The target is a chaperone protein from Enterobacterales.

Target sequence: MISREENINFNSVLCLYEALGLDPLHEPAVLINDDLEIYFDEAFEGLEMSCPLIVLPDNSERLQTILSINYASPVTLAVDAERSVLLALYRLPAQSSEEEMLAGLSLFVESVEQLLQEPALRPA

Starting nanobody, numbered sequentially along its chain: QLQLVESGGGLVQAGGSMRLSCAASGTLRPFLMGWHRQAPGKQRELVAKILNGSTIYDDSVKGRFTISRDNTKNTVYLQMNSLKVEDTAVYYCAAKVPPLSGEPYWGQGTQVTVSS

Every structure and binding outcome here is computed, not measured.

Problem: How would binding shift if the binder took on K49W, K96H and E103H?

Solution: It would likely weaken greatly. Binder Lys49 rests against target Val55, Lys96 forms salt bridges with target Asp80 and Glu82, and Glu103 sits near that same acidic Glu82. The variant cannot be placed reliably. Losing the salt bridges may outweigh any relief from repulsion, but no substitution is tested alone.

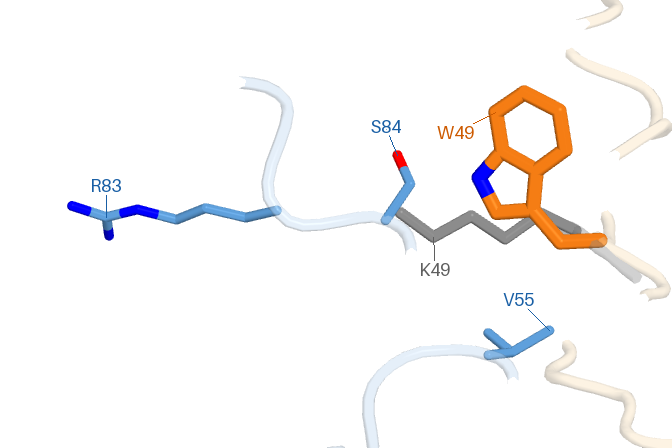
K49W beside target Val55, Arg83 and Ser84, with the old side chain gray, the new one orange and target residues blue. Here and below, any dashes link polar atoms that lie close in one sampled model; the text counts only contacts that most of the models share.

Problem: Do S54V and E103D leave binding unchanged?

Solution: No, predicted binding falls sharply. In the binder's CDR2 loop, Ser54 touches target Ile54 and Pro123 and hydrogen-bonds to the backbone of target Val55. Valine lacks serine's hydroxyl, while Asp103 retains a negative charge. The missing hydroxyl may matter, though no dependable complex emerges to show it.

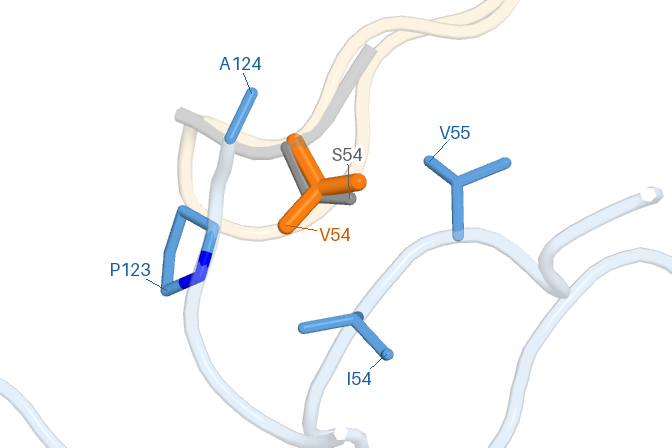
S54V, laid onto the earlier design's pose, near target Ile54, Val55 and Pro123.

Problem: Briefly: N52V with S54E, and binding?

Solution: The pair is predicted to impair it severely. Binder Asn52 and Ser54 hydrogen-bond to the target backbone at Pro52 and Val55, respectively. The variant's position is uncertain, but neither new side chain normally donates a hydrogen bond, which could loosen CDR2 from this strand.

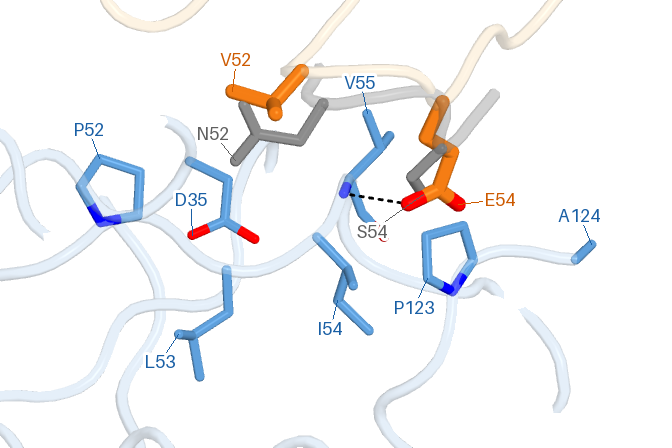
S54E and N52V near target Asp35, Pro52, Leu53 and Val55.

Problem: Before I put L28A and N52M on the order sheet, do they hurt binding?

Solution: Yes, modelled binding suffers badly. Binder Leu28, in CDR1, has no persistent target contact, whereas methionine would forfeit Asn52's polar link to target Pro52. With no trustworthy structure for the variant, a change in CDR1's shape is also possible.

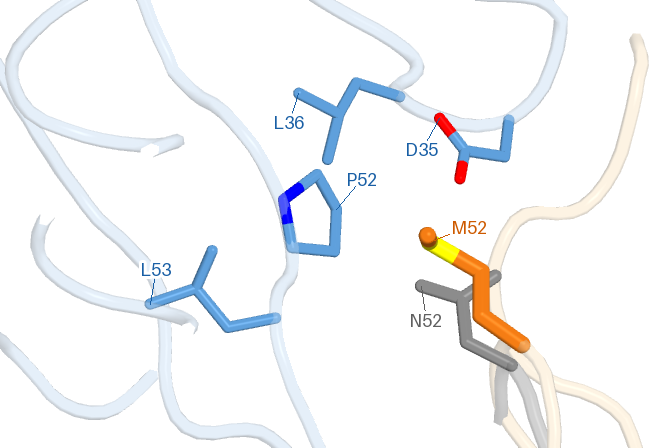
N52M beside target Asp35, Leu36, Pro52 and Leu53.

Problem: Is the variant with L32D, L51F and K96A predicted to improve on the best design so far?

Solution: No, it is a large step backward, so the starting design stays. Binder Leu32 and Leu51 both touch target Val85, and Leu51 also covers target Pro52, Leu53 and Ile54. The new contacts are unresolved. Adding charge and bulk at this hydrophobic patch could hurt, as could removing binder Lys96's salt bridges.

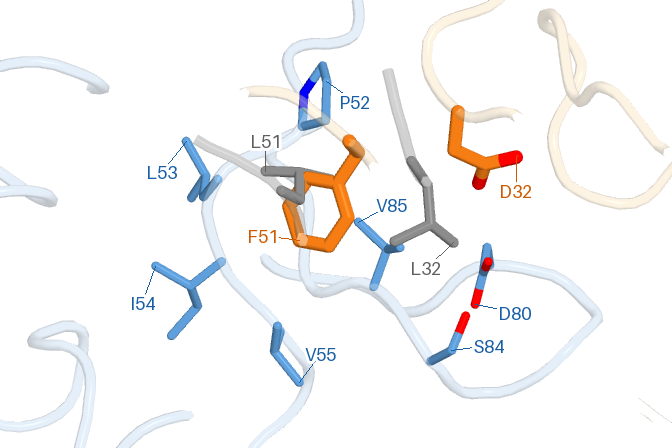
L51F and L32D near target Pro52, Ile54 and Val85.

Problem: Does I56A leave the binder's affinity intact?

Solution: Predicted affinity actually rises greatly, making this the best design so far. Alanine at this CDR2 position touches target Val55, just as isoleucine does. Elsewhere, packing is lost between binder Arg29 and target Glu37, and between binder Phe31 and target Val85. These contacts do not explain the gain.

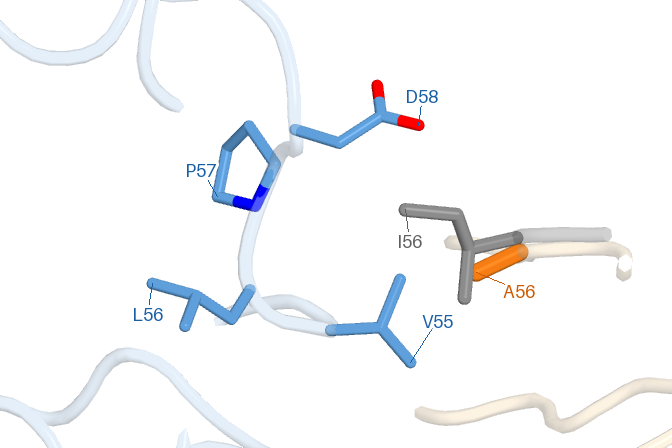
I56A beside target Val55, Leu56, Pro57 and Asp58.

Problem: How would binding shift with N52R, A56I and K96R?

Solution: It would probably strengthen, and all three carry forward, including the return to Ile56 against target Val55. Binder Asn52 bonds to the backbone of target Pro52 and Leu53. Arg52 keeps the Leu53 bond, touches target Leu36 and adds a salt bridge to target Asp35. Binder Arg96 keeps the bridge to target Asp80, trades the Glu82 bridge for packing and hydrogen-bonds to target Ser84. Arginine's reach and multiple donors plausibly suit both acidic sites, though this trial cannot divide the credit.

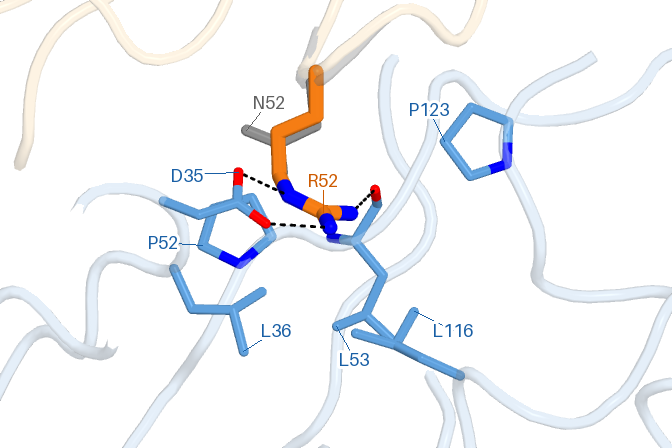
N52R beside target Asp35, Leu36 and Leu53.

Problem: Do R52D, I56L and P98F leave binding unchanged?

Solution: No, computed binding drops steeply. Aspartate replaces the binder's salt bridge partner for target Asp35 with a like charge, a plausible source of repulsion. Binder Ile56's fit against target Val55 and Pro98's against target Tyr39 may also suffer, but no convincing bound arrangement is found.

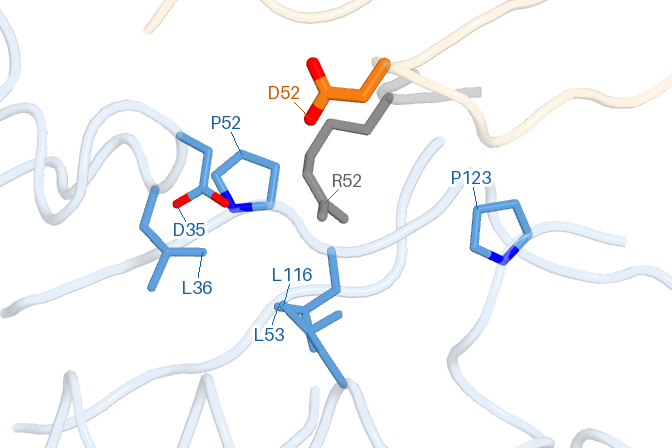
R52D beside target Asp35, Leu36 and Leu53.

Problem: Briefly: L100Y and binding?

Solution: Little effect is predicted, and Leu100 stays. This leucine in the binder's CDR3 touches target Leu87. Tyrosine keeps that contact, adds target Ser50, Pro52 and Asp80, and hydrogen-bonds to Ser50. Extra contacts alone need not make a better design.

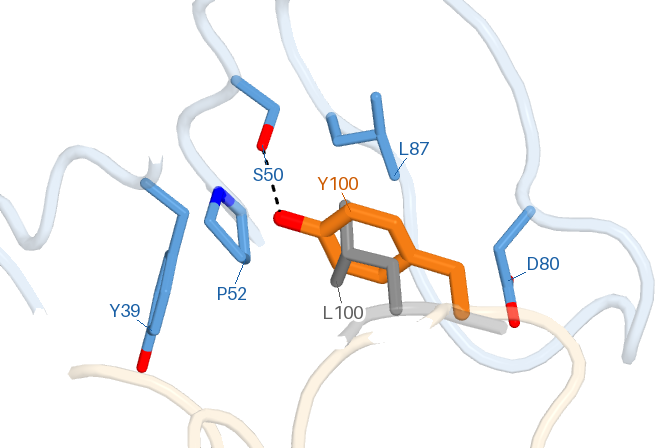
L100Y among target Ser50, Pro52, Asp80 and Leu87.

Problem: Before I order F31W with P98S, does the pair hurt binding?

Solution: Yes, binding is expected to suffer greatly. Binder Phe31 nestles among target Tyr39, Pro52 and Val85, and binder Pro98 also leans on Tyr39. Tryptophan may be too large there, and serine may loosen CDR3, but the modelled complex is too uncertain to tell.

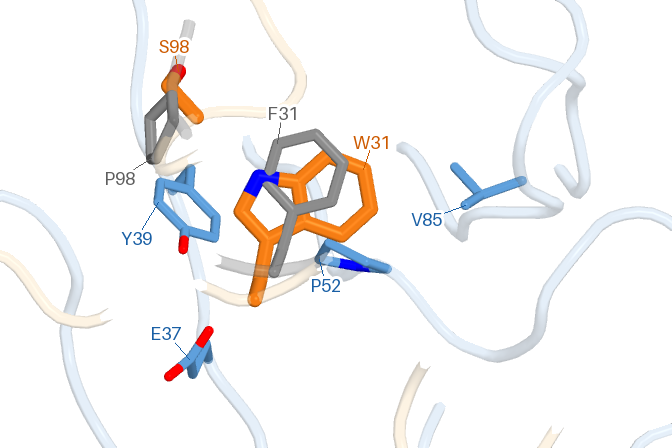
F31W and P98S near target Tyr39, Pro52 and Val85.

Problem: Would you kindly tell me whether L32Y with G53E is predicted to be an improvement?

Solution: No, it is a major setback, with no clear binding orientation. Binder Leu32 contacts target Val85, while Gly53 only grazes target Pro123 and Ala124. Both substitutions add bulk, and replacing glycine may also strain the CDR2 turn.

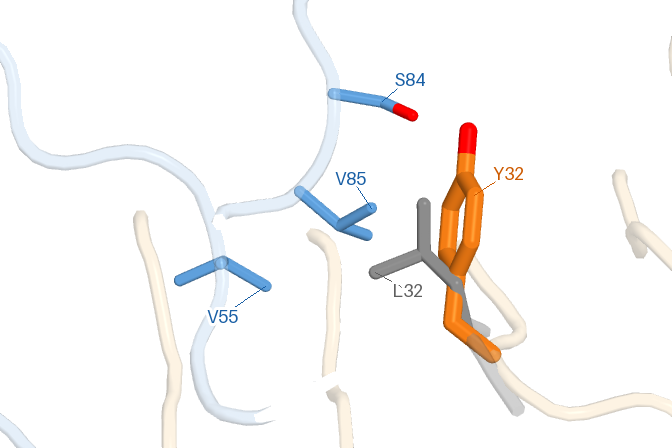
L32Y beside target Val55, Ser84 and Val85.

Problem: Do R52N and R96L leave affinity intact?

Solution: No, predicted affinity plunges. The binder gives up the positive charges that pair with target Asp35 and Asp80, and leucine cannot replace Arg96's hydrogen bond to target Ser84. Those losses are a likely cause, although the variant's own contacts cannot be established.

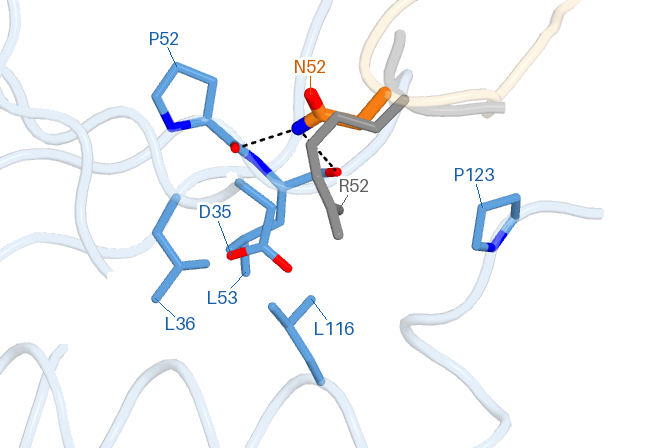
R52N beside target Asp35, Leu36 and Leu53.

Problem: How would binding shift with R52N alone?

Solution: It would likely weaken greatly. Binder Asn52 bonds to the backbone of target Pro52 and Leu53, but arginine's salt bridge to target Asp35 and its contact with Leu36 disappear. This trial isolates position 52 and suggests that backbone bonds cannot make up for the charge pair.

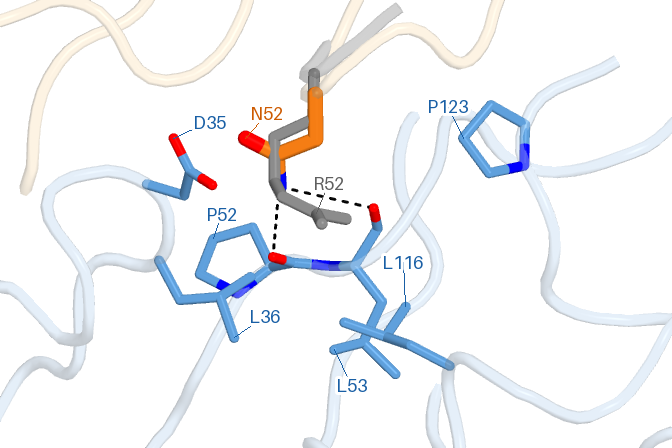
R52N near target Asp35, Pro52 and Leu53.

Problem: Do F31I and R96N leave binding unchanged?

Solution: No, modelled binding goes far down. Binder Ile31 retains target Tyr39 and Pro52 but misses Val85, and Asn96 holds none of arginine's contacts with target Asp80, Glu82 and Ser84. Binder Leu32 also parts from Val85. Both replacements may be too short, though their effects cannot be separated.

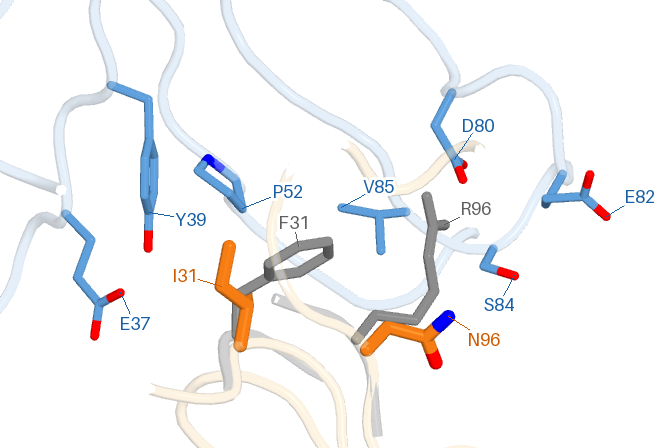
F31I and R96N near target Tyr39, Asp80, Glu82 and Val85.

Problem: Briefly: P98N and binding?

Solution: Essentially no change is predicted, so Pro98 stays. Unlike proline, asparagine only brushes target Tyr39. However, binder Val97 gains a backbone hydrogen bond to Tyr39, and binder Pro99 settles against it and target Pro52. Losses elsewhere, including binder Leu100's contact with target Leu87, may cancel these gains.

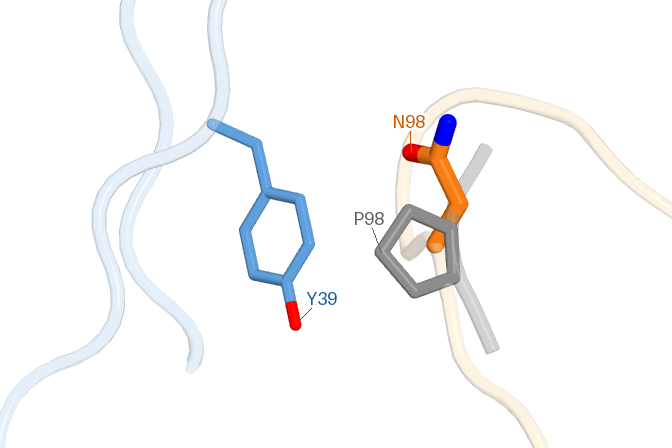
P98N beside target Tyr39.

Problem: Before I order P98N and L100Y together, do they hurt binding?

Solution: No, they are predicted to help, and both enter the best design so far. Binder Asn98 again scarcely meets target Tyr39, while Val97 and Pro99 engage it. Binder position 100 leaves target Leu87, its tyrosine now lying against target Tyr39, Phe40, Asp41, Glu48 and Ser50 and hydrogen-bonding to the last two. Neither substitution helps alone, so removing proline may let CDR3 deliver the tyrosine to a better site.

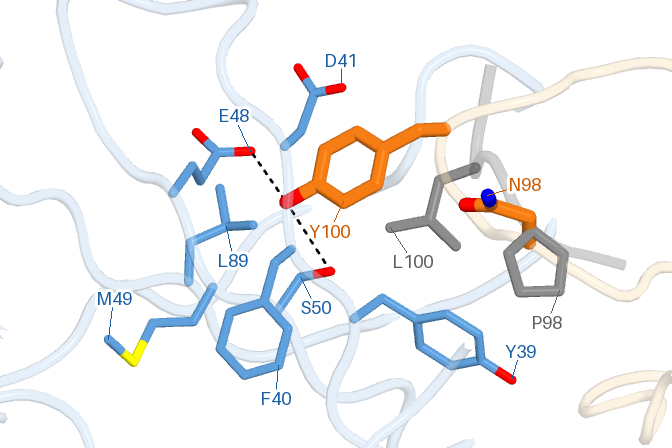
L100Y and P98N near target Tyr39, Asp41, Glu48 and Ser50.

Problem: Is the variant with S54P, I56P and Y100H predicted to improve on the best design so far?

Solution: No, it falls far behind. Binder Ser54 and Ile56 both engage target Val55, but neither proline keeps a lasting target contact. Binder Arg52 switches from target Asp35 to Glu37 and loses its backbone bond. Binder His100 retains the hydrogen bonds to target Glu48 and Ser50 but no longer lies against Tyr39 or Phe40. A distorted CDR2 and the smaller ring could both contribute.

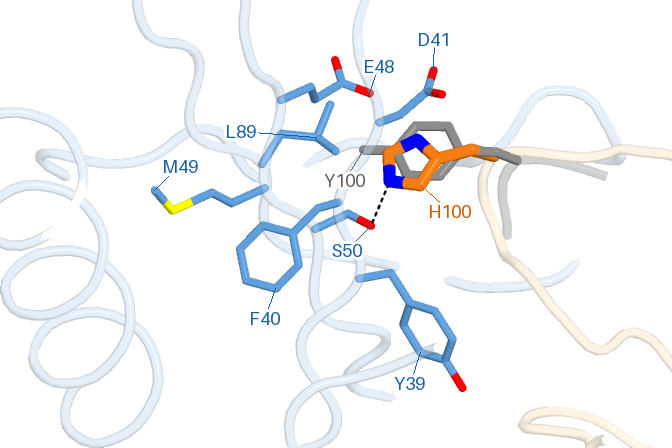
Y100H among target Tyr39, Phe40, Asp41, Glu48 and Ser50.

The overall best design carries N52R, K96R, P98N and L100Y. Its interface is modelled with confidence, and it is predicted to bind far better than the starting nanobody.

Final sequence: QLQLVESGGGLVQAGGSMRLSCAASGTLRPFLMGWHRQAPGKQRELVAKILRGSTIYDDSVKGRFTISRDNTKNTVYLQMNSLKVEDTAVYYCAARVNPYSGEPYWGQGTQVTVSS

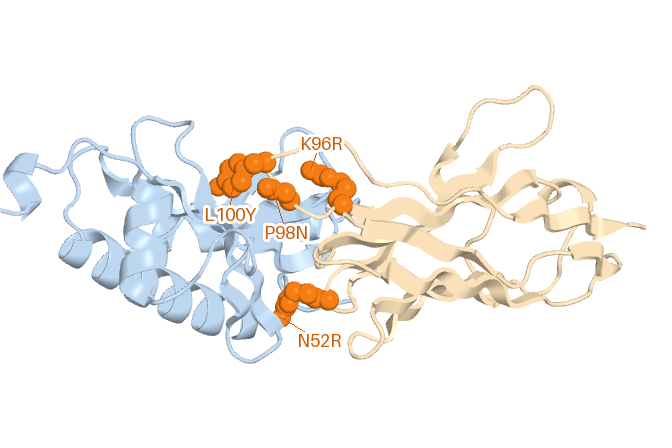
The final complex, with the target pale blue, the binder pale orange and side chains that differ from the start as orange spheres.

The predictions favor a binder with a hydrophobic center flanked by long, positive side chains. Binder Phe31, Leu32 and Leu51 cover the patch around target Pro52 and Val85. Binder Arg52 pairs with target Asp35, a preference supported by a single substitution, while arginine or lysine at binder position 96 meets target Asp80. Small, polar Ser54 links CDR2 to the target backbone. Binder position 56 can touch target Val55 with isoleucine or alanine; alanine fares much better in the starting design but is untested alongside the arginines. In CDR3, the predictions favor Asn98 and Tyr100 together, with the ring against target Tyr39 and hydrogen bonds to target Glu48 and Ser50.

They disfavor removing the binder's positive charge at 52 or 96, replacing Ser54, putting prolines in CDR2, and resizing or charging the hydrophobic center. Apart from the loss of Arg52, these cautions rest on combined substitutions, so the cost of each remains uncertain.